# Designing a Minibinder Against a BolA-like Protein: Notes on One Interface

The target is a BolA-like protein from Bacillariophyta, and the binder is a 94-residue helical minibinder. The site poses a mixed chemical problem. Greasy side chains sit beside several positively charged ones, and a nearby strand offers backbone groups that can hydrogen bond. A binder has to cover the first, balance the second and satisfy the third with one surface.

Nothing here was measured: the structures and the effects alike are computed by a prediction model, and whether any design binds is unknown.

Target sequence: MSEVADQVKQVCETNFAPVEFVECIDESDGCGAKLRLTIASDVFDKVPLIQRHRKVQKILNEAGLGMDQIHAITIKAWTIEQYRKKQAA

Starting design: SPRMYFESLVEHARETGDPEDAAQILSDAIAVYRRLAAAGQSASSASGGLSEAMVERLARRLASVPSLKELKRKAEENRKKGEEYADDYLKNNS

Predicted structure:
């Protein structure tokens, strides 16, 4: 797992606590340019999807993990209920 | 870029299956497109911009959640209520 992906994971674990699941996969062979981020947290309960993505992107930008470092990021921000349904399917 | 932002949202919305999320994403994509166009900013796909053609492609990808007709109706309904999230995107990414 890349240093950038580790930093993204840790920042999200802190800022969306309590989390049921956080995973950040570096799809760019360790350089951190292309990431896939999954977060399952009750913080997203009753939050429209577009606001979930905005919250995540804002937190990453404030932590210095923005577009200057990460060229592409795919964000999956689930409520714990949604995450559990996806896991059961 | 606005294209990459909305493409990520569309991928996620297709997995949640919530038609309200799909409608909100489309209405915000339209609003962002209109504001960028009004500001004279290029909507070139090569620069990662958001064009009318790209908005239509996003709408068609979202239509598997609701029908395309229903999606566009809901998006227009949301637009009449306001453009709350488009303002937030432009503030954070301009």
């Amino acid at each position: 797992m890349s240093e950038v992906a580790d930093q993204v994971k840790q920042v999200c674990e802190t800022n969306f606590a309590p989390v049921e699941f956080v995973e950040c996969i570096d799809e760019s062979d360790g350089c951190g340019a292309k990431l896939r981020l999954t977060i399952a947290s009750d913080v997203f309960d009753k939050v429209p999807l577009i606001q979930r993505h905005r919250k995540v992107q804002k937190i990453l930008n404030e932590a210095g993990l923005g577009m200057d470092q990460i060229h592409a990021i795919t964000i999956k921000a689930w409520t714990i209920e949604q995450y559990r349904k996806k896991q059961a399917a | 870029s606005p294209r990459m932002y909305f493409e990520s949202l569309v991928e996620h919305a297709r997995e949640t299956g919530d038609p309200e999320d799909a409608a909100q994403i489309l209405s915000d994509a339209i609003a962002v497109y209109r504001r960028l166009a009004a500001a004279g900013q290029s909507a070139s796909s090569a620069s990662g911009g958001l064009s009318e053609a790209m908005v239509e492609r996003l709408a068609r990808r979202l239509a598997s959640v609701p029908s395309l007709k229903e999606l566009k109706r809901k998006a227009e309904e949301n637009r009449k209520k306001g453009e709350e999230y488009a303002d937030d995107y432009l503030k954070n990414n301009s």

On the target, Leu49, Ile50, His53, Arg54, Gln57 and Lys58 lie in helices, and residues 72 to 78 form the strand. The binder's helix 1 faces both regions, while its helix 4 runs near Ile50, Gln51 and Arg54.

## Tyr5 to Phe, His12 to Asp, Gln24 to Leu

The first variant changes tyrosine 5 to phenylalanine, histidine 12 to aspartate and glutamine 24 to leucine. The predicted effect is strongly negative, so the starting design remains the best design so far. There, the binder's His12 lies against target Leu49, His53, Lys76, Ala77 and Trp78, and its side chain hydrogen bonds to the backbone of Ala77. Tyr5 only grazes Ile50 and Arg54, and Gln24 rests on Ile50. The model gives the variant no reliable placement, so the contacts cannot say which change matters.

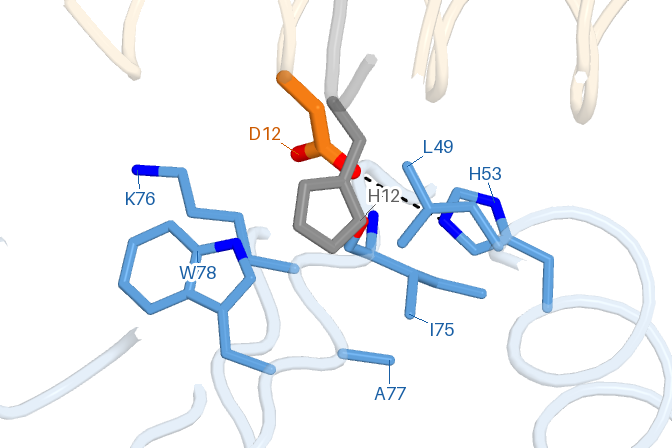
Histidine 12 to aspartate, with the old side chain in gray, the new one in orange, and target residues Leu49, His53, Ile75, Lys76, Ala77 and Trp78 in blue. In every panel, a dashed line is a polar contact in that particular model; the discussion ignores those that don't recur across predictions.

## Tyr5 to Phe, Ser8 to Asn, Asp28 to His

This variant of the starting design changes tyrosine 5 to phenylalanine, serine 8 to asparagine and aspartate 28 to histidine. The predicted effect is positive, and all three changes are carried forward. Phe5 now lies against target His53, Arg54 and Gln57. Asn8 keeps the side-chain hydrogen bond to the backbone of Ile75 that Ser8 made, adds one to His53 and touches Thr74. His28 rests on Ile50, as Asp28 did. A likely reason is the larger amide side chain at position 8, which reaches more partners than serine, though the three changes are not separated.

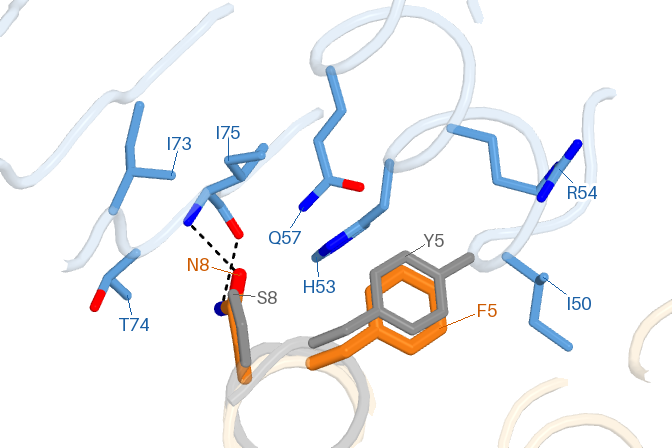
Serine 8 to asparagine and tyrosine 5 to phenylalanine, with target residues Ile50, His53, Arg54, Gln57, Ile73, Thr74 and Ile75.

## His28 to Ser, Asn92 to Asp

Here histidine 28 becomes serine and asparagine 92 becomes aspartate. The model again predicts a positive effect, and this variant becomes the best design so far. Ser28 has only a faint contact with target Ile50, where His28 rested more fully. At position 92, in helix 4, Asn92 made slight contact with Arg54, whereas Asp92 forms a salt bridge with it. The gain plausibly comes from placing a negative charge beside a positive one, although the pair was tested together.

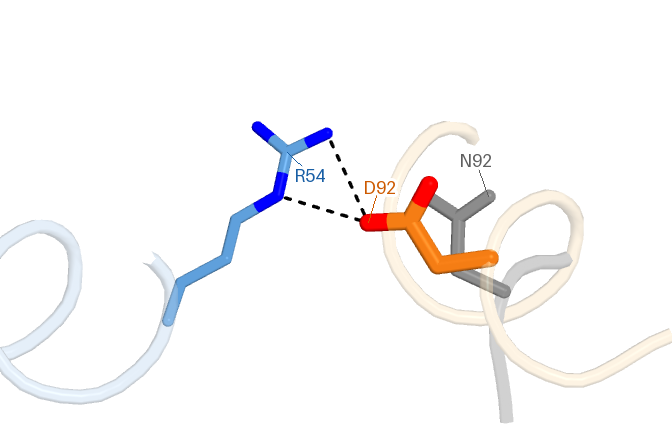
Asparagine 92 to aspartate, with target residue Arg54.

## His12 to Asp, Asp88 to Glu

Two changes are made: histidine 12 to aspartate and aspartate 88 to glutamate. The predicted effect is positive, and both are kept. Asp12 still touches target Leu49, His53 and Lys76 and still hydrogen bonds to the backbone of Ala77. It gives up packing against Trp78 but gains hydrogen bonds to the side chains of His53 and Trp78. Glu88 keeps the salt bridge with Arg54 and adds a hydrogen bond to Gln51. Nearby, Phe5 also reaches Ile50, and Asn8 shifts its hydrogen bond from the backbone of Ile75 to that of Ile73. The added polar contacts may explain the gain. Aspartate 12 was also in the first variant, which fared badly, so its value seems to depend on its surroundings.

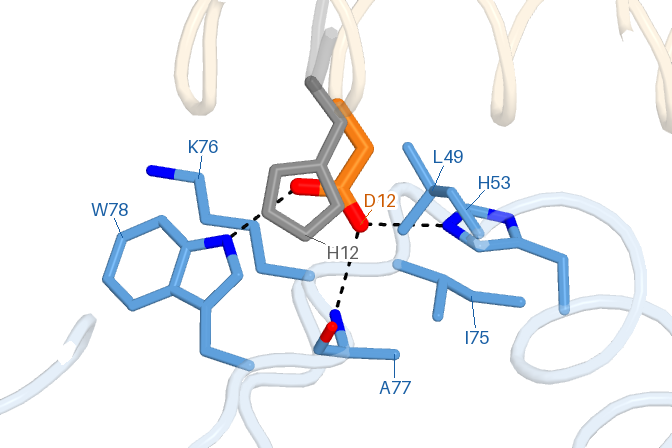
Histidine 12 to aspartate, with target residues Leu49, His53, Ile75, Lys76, Ala77 and Trp78.

## Leu9 to Met, Asp12 to Thr, Glu88 to Val

Leucine 9 to methionine, aspartate 12 to threonine and glutamate 88 to valine are combined. The predicted effect is strongly negative, and none is carried forward. Leu9 covers target Leu49, Ile50 and His53; Met9 loses Leu49. Thr12 keeps only the contact with Leu49, without any of Asp12's hydrogen bonds. Val88 still touches Arg54 but has neither the salt bridge nor the hydrogen bond to Gln51. Losing that charge and polarity probably contributes, but the share of each change is unknown.

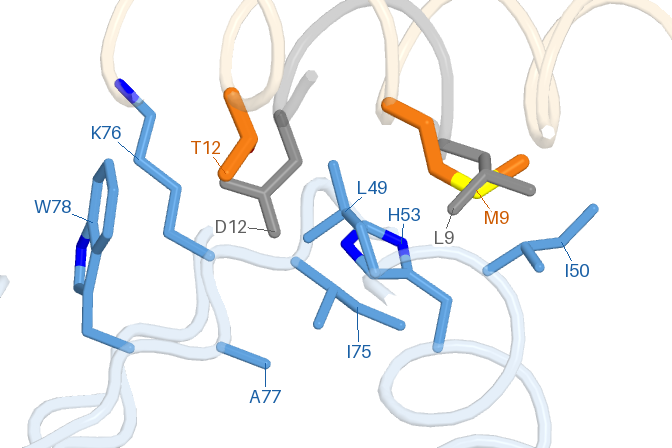
Aspartate 12 to threonine and leucine 9 to methionine, with target residues Leu49, Ile50, His53, Ile75, Lys76, Ala77 and Trp78.

## Met4 to Ala, Glu20 to Asn

This variant changes methionine 4 to alanine and glutamate 20 to asparagine. A large negative effect is predicted, and the best design so far stands. In that design, Met4 lies against target Met67, while Glu20 has no lasting contact with the target. Neither new residue is placed reliably. Alanine is much smaller than methionine, so lost cover over Met67 is a reasonable suspicion, not a demonstrated cause.

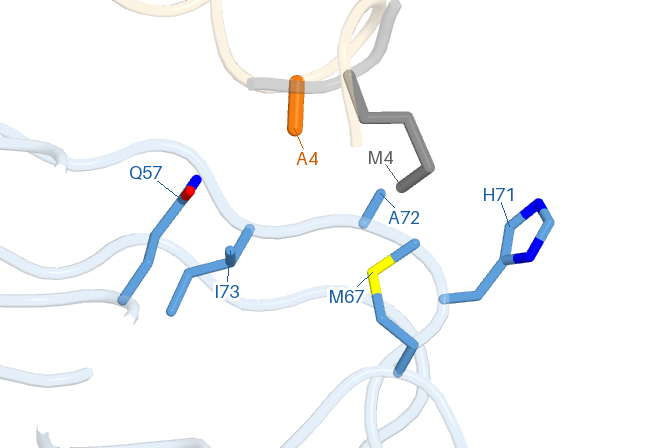
Methionine 4 to alanine, with target residues Gln57, Met67, His71, Ala72 and Ile73.

## Met4 to Ala, Glu11 to Asp

Methionine 4 to alanine is paired with glutamate 11 to aspartate. The predicted effect is strongly negative, and neither change is kept. Ala4 loses Met4's contact with target Met67, while position 11 has no lasting contact before or after. Elsewhere, Phe5 loses Gln57, Glu88 loses its hydrogen bond to Gln51, and Gln24 gains Ile50. The small alanine side chain probably leaves Met67 uncovered, though these modest shifts do not fully account for so large a drop.

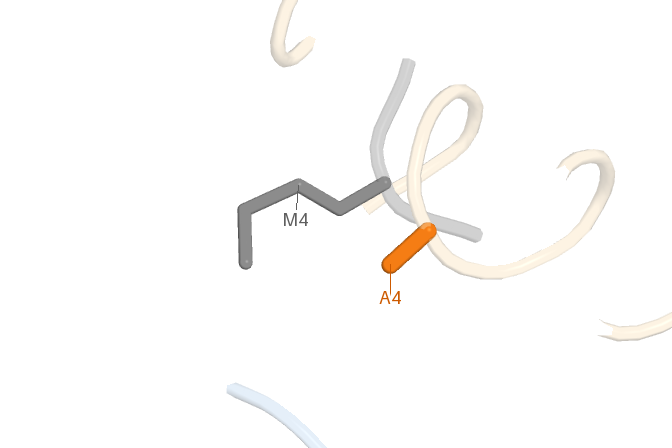
Methionine 4 to alanine, with the old binder laid onto the new pose; no target residue is close enough to be drawn.

## Ala37 to Val, Tyr85 to Glu

The changes are alanine 37 to valine and tyrosine 85 to glutamate. Their predicted effect is strongly negative, and the variant is set aside. Tyr85, in helix 4, lies against target Ile50 and Gln51, whereas Ala37 has no lasting contact. No reliable pose is available for the new residues. Glutamate lacks tyrosine's aromatic ring and brings a charge towards greasy Ile50, which may be part of the problem.

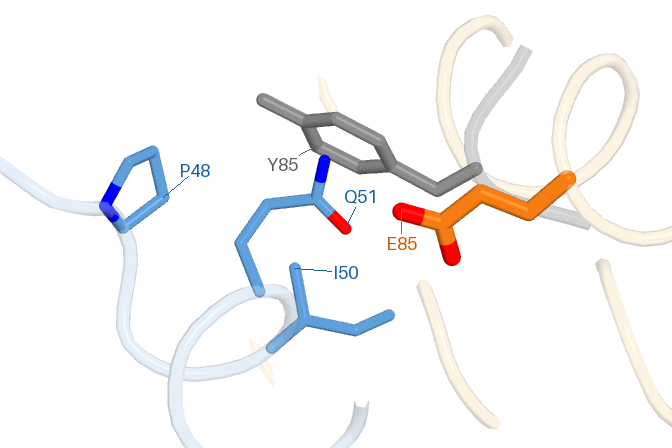
Tyrosine 85 to glutamate, with the variant laid onto the earlier design's pose and target residues Pro48, Ile50 and Gln51.

## Met4 to Ala, Tyr85 to Glu

Methionine 4 to alanine and tyrosine 85 to glutamate are made together. The model predicts a strongly negative effect, and the best design so far is unchanged. Ala4 no longer reaches target Met67, and Glu85 touches Pro48 in place of Ile50 and Gln51. Both changes remove nonpolar surface, a plausible reason for the loss, but the variant cannot divide the blame.

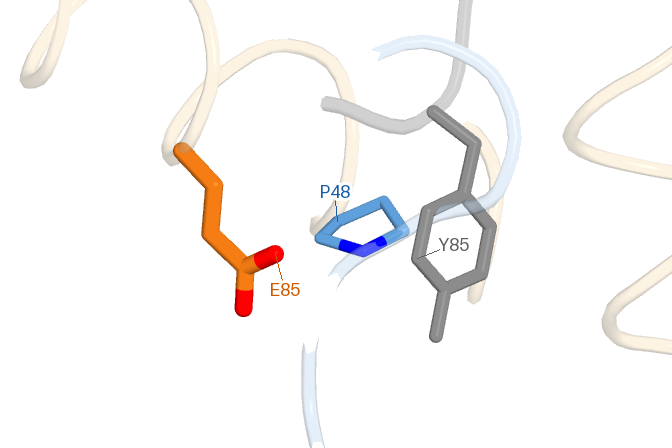
Tyrosine 85 to glutamate, with the old binder laid onto the new pose and target residue Pro48.

## Phe6 to Met, Leu9 to Pro

Phenylalanine 6 to methionine and leucine 9 to proline are tried in helix 1. The predicted effect is strongly negative, and neither is adopted. Phe6 brushes target Ile50, while Leu9 covers Leu49, Ile50 and His53. The new residues have no dependable placement. Proline fits poorly within a helix, so it may disturb the surface that carries these contacts.

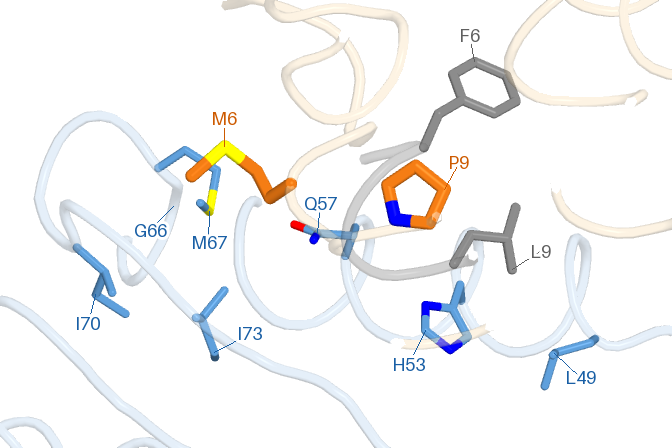
Leucine 9 to proline and phenylalanine 6 to methionine, with the variant laid onto the earlier design's pose and target residues Leu49, His53, Gln57, Gly66, Met67, Ile70 and Ile73.

## Asp12 to Glu, Asp92 to Leu

The variant changes aspartate 12 to glutamate and aspartate 92 to leucine. Its predicted effect is strongly negative, and the previous residues stay. Asp92 forms salt bridges with target Arg54 and Lys58; Asp12 holds its network around His53, Ala77 and Trp78. The replacements are not placed reliably. Leucine cannot balance the two positive charges, a likely cost, while the effect of the longer acid at position 12 remains unresolved.

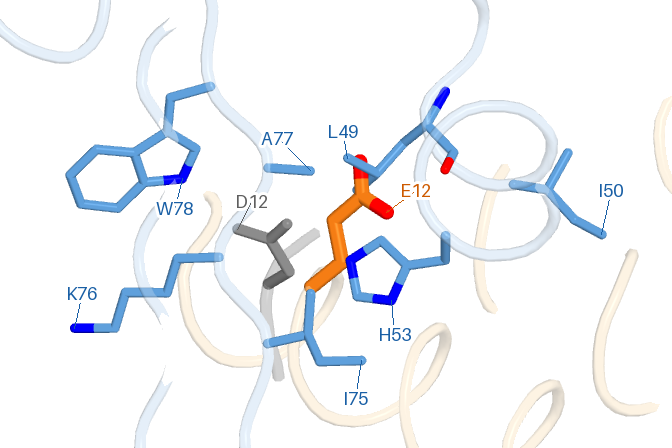
Aspartate 12 to glutamate, with the variant laid onto the earlier design's pose and target residues Leu49, Ile50, His53, Ile75, Lys76, Ala77 and Trp78.

## Glu15 to Ser, Glu88 to Val, Asp92 to Pro

Glutamate 15 to serine, glutamate 88 to valine and aspartate 92 to proline are introduced together. The predicted effect is strongly negative, and none is kept. Glu15 forms a salt bridge with target Lys76 and touches Trp78, Glu88 pairs with Arg54, and Asp92 pairs with Arg54 and Lys58. The variant lacks a trustworthy pose, but it removes three negative charges facing a positive patch, which probably hurts.

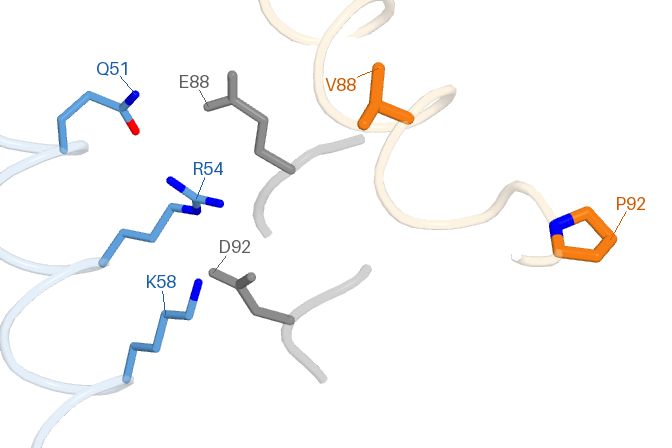
Aspartate 92 to proline and glutamate 88 to valine, with the variant laid onto the earlier design's pose and target residues Gln51, Arg54 and Lys58.

## Ser1 to Asp, Phe5 to Met, Phe6 to His

Here serine 1 becomes aspartate, phenylalanine 5 becomes methionine and phenylalanine 6 becomes histidine. A strongly negative effect is predicted, so the best design so far remains. Phe5 spans target Ile50, His53, Arg54 and Gln57, Phe6 only skims Ile50, and Ser1 has no lasting contact. None of the replacements is confidently placed. The loss of Phe5's aromatic ring is one possible reason.

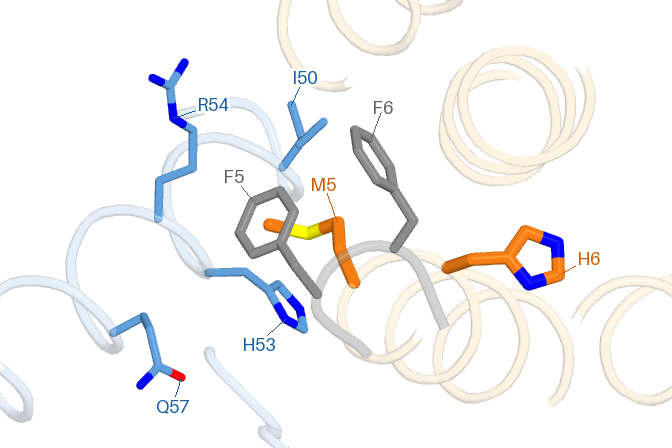
Phenylalanine 5 to methionine and phenylalanine 6 to histidine, with target residues Ile50, His53, Arg54 and Gln57.

## Asp12 to Ser, Glu15 to Tyr, Glu88 to Asp

The changes are aspartate 12 to serine, glutamate 15 to tyrosine and glutamate 88 to aspartate. The predicted effect is strongly negative, and all three are dropped. Ser12 keeps target Leu49 and hydrogen bonds to the backbone of Ile75, but loses the other contacts of Asp12. Tyr15 lies against Lys76, Trp78 and Lys86 without the salt bridge to Lys76. Asp88 keeps its salt bridge with Arg54 but not the hydrogen bond to Gln51. Losing negative charge at positions 12 and 15 may outweigh the extra aromatic contact.

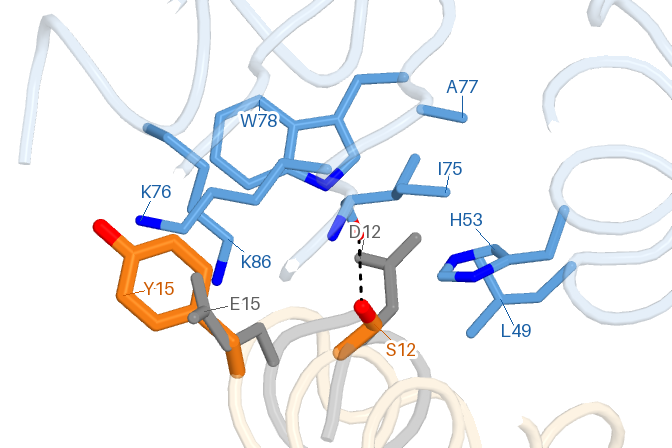
Aspartate 12 to serine and glutamate 15 to tyrosine, with target residues Leu49, His53, Ile75, Lys76, Ala77, Trp78 and Lys86.

## Leu9 to Ser, Thr16 to Phe, Tyr85 to Ile

Leucine 9 to serine, threonine 16 to phenylalanine and tyrosine 85 to isoleucine are combined. The predicted effect is negative, plainly but not drastically, and the best design so far holds. Ser9 keeps only target His53, and Ile85 keeps Ile50 but loses Gln51. Phe16 gains firmer contact with Trp78, Gln82 and Lys86, where Thr16 had slight ones. Meanwhile, Glu15 loses its salt bridge with Lys76. Small, polar serine is a poor substitute for leucine over Leu49 and Ile50, which may offset what Phe16 gains.

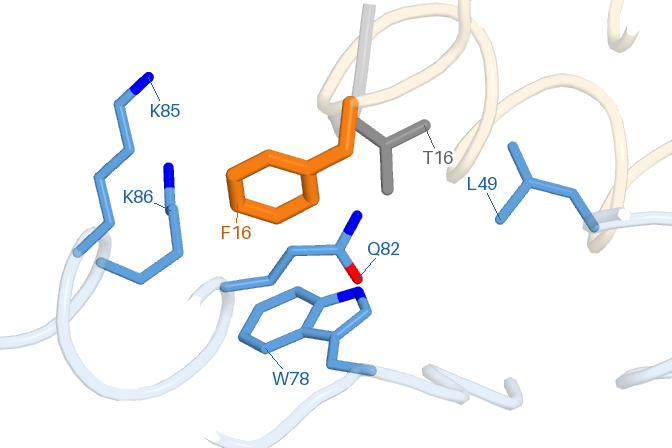
Threonine 16 to phenylalanine, with target residues Leu49, Trp78, Gln82, Lys85 and Lys86.

## Ser1 to Arg, Asn8 to Gln, Leu9 to Phe

This variant changes serine 1 to arginine, asparagine 8 to glutamine and leucine 9 to phenylalanine. The predicted effect is strongly negative, and it is not carried forward. Gln8 hydrogen bonds to target His53 and to the backbone of Ile75, in place of Asn8's bond to the backbone of Ile73. Phe9 keeps Ile50 and His53 but loses Leu49. Position 1 has no lasting contact either way. Phe5 loses Arg54 and Gln57, while Asp12 gains a salt bridge with Lys76. Bulkier side chains may fit less well here, but with contacts both won and lost, the size of the drop is not explained.

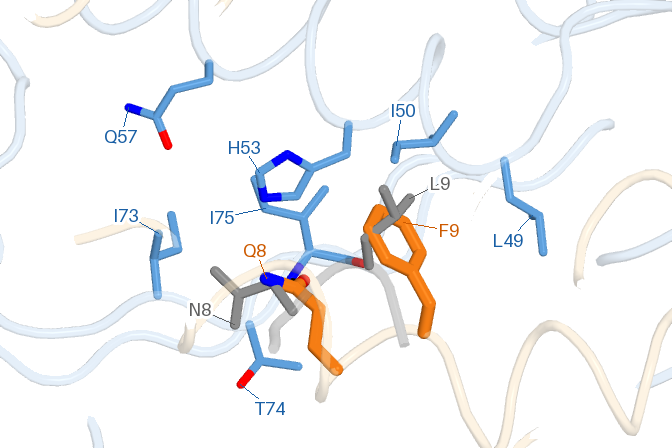
Asparagine 8 to glutamine and leucine 9 to phenylalanine, with target residues Leu49, Ile50, His53, Gln57, Ile73, Thr74 and Ile75.

## The best design overall

The best design is the variant that introduced aspartate 12 and glutamate 88. Relative to the start, it carries phenylalanine 5, asparagine 8, aspartate 12, serine 28, glutamate 88 and aspartate 92, and its predicted improvement is large.

Final design: SPRMFFENLVEDARETGDPEDAAQILSSAIAVYRRLAAAGQSASSASGGLSEAMVERLARRLASVPSLKELKRKAEENRKKGEEYADEYLKDNS

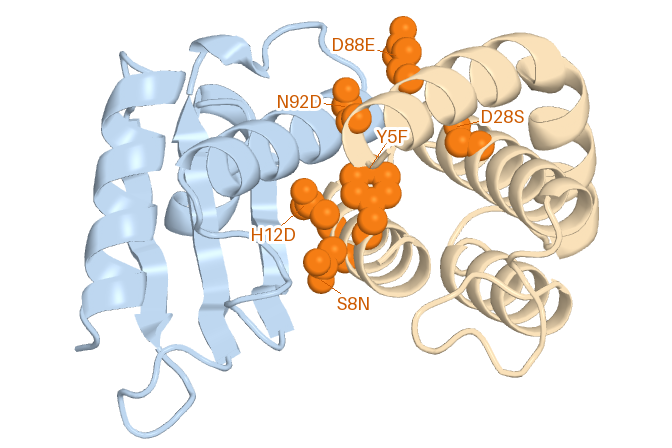
The whole final complex, with the target in pale blue, the binder in pale orange, and the side chains that differ from the start as orange spheres.

## What this target wants from a binder

The predictions favor a binder that matches greasy with greasy and negative with positive. In helix 1, Leu9 covers target Leu49, Ile50 and His53; methionine, proline, serine and phenylalanine there all appear in losing variants. Met4 covers Met67, and alanine there loses each time, always with a partner change. Phe5 suits the stretch from Ile50 to Gln57, and Tyr85 in helix 4 suits Ile50 and Gln51, where glutamate and isoleucine both fall in losing sets.

Acids appear to serve the positive patch: Glu15 towards Lys76, Glu88 towards Arg54, and Asp92 towards Arg54 and Lys58. Asp12 adds hydrogen bonds around His53, Ala77 and Trp78, and Asn8 reaches the strand backbone. Asp21, never changed, hydrogen bonds to the backbone of Leu49.

The predictions advise against trimming the greasy contacts, putting proline into the helices, or trading these acids for neutral residues. Extra contact alone is no guarantee, as the phenylalanine 16 variant shows. Most changes were tested in groups, so these are preferences for whole combinations more than verdicts on single residues.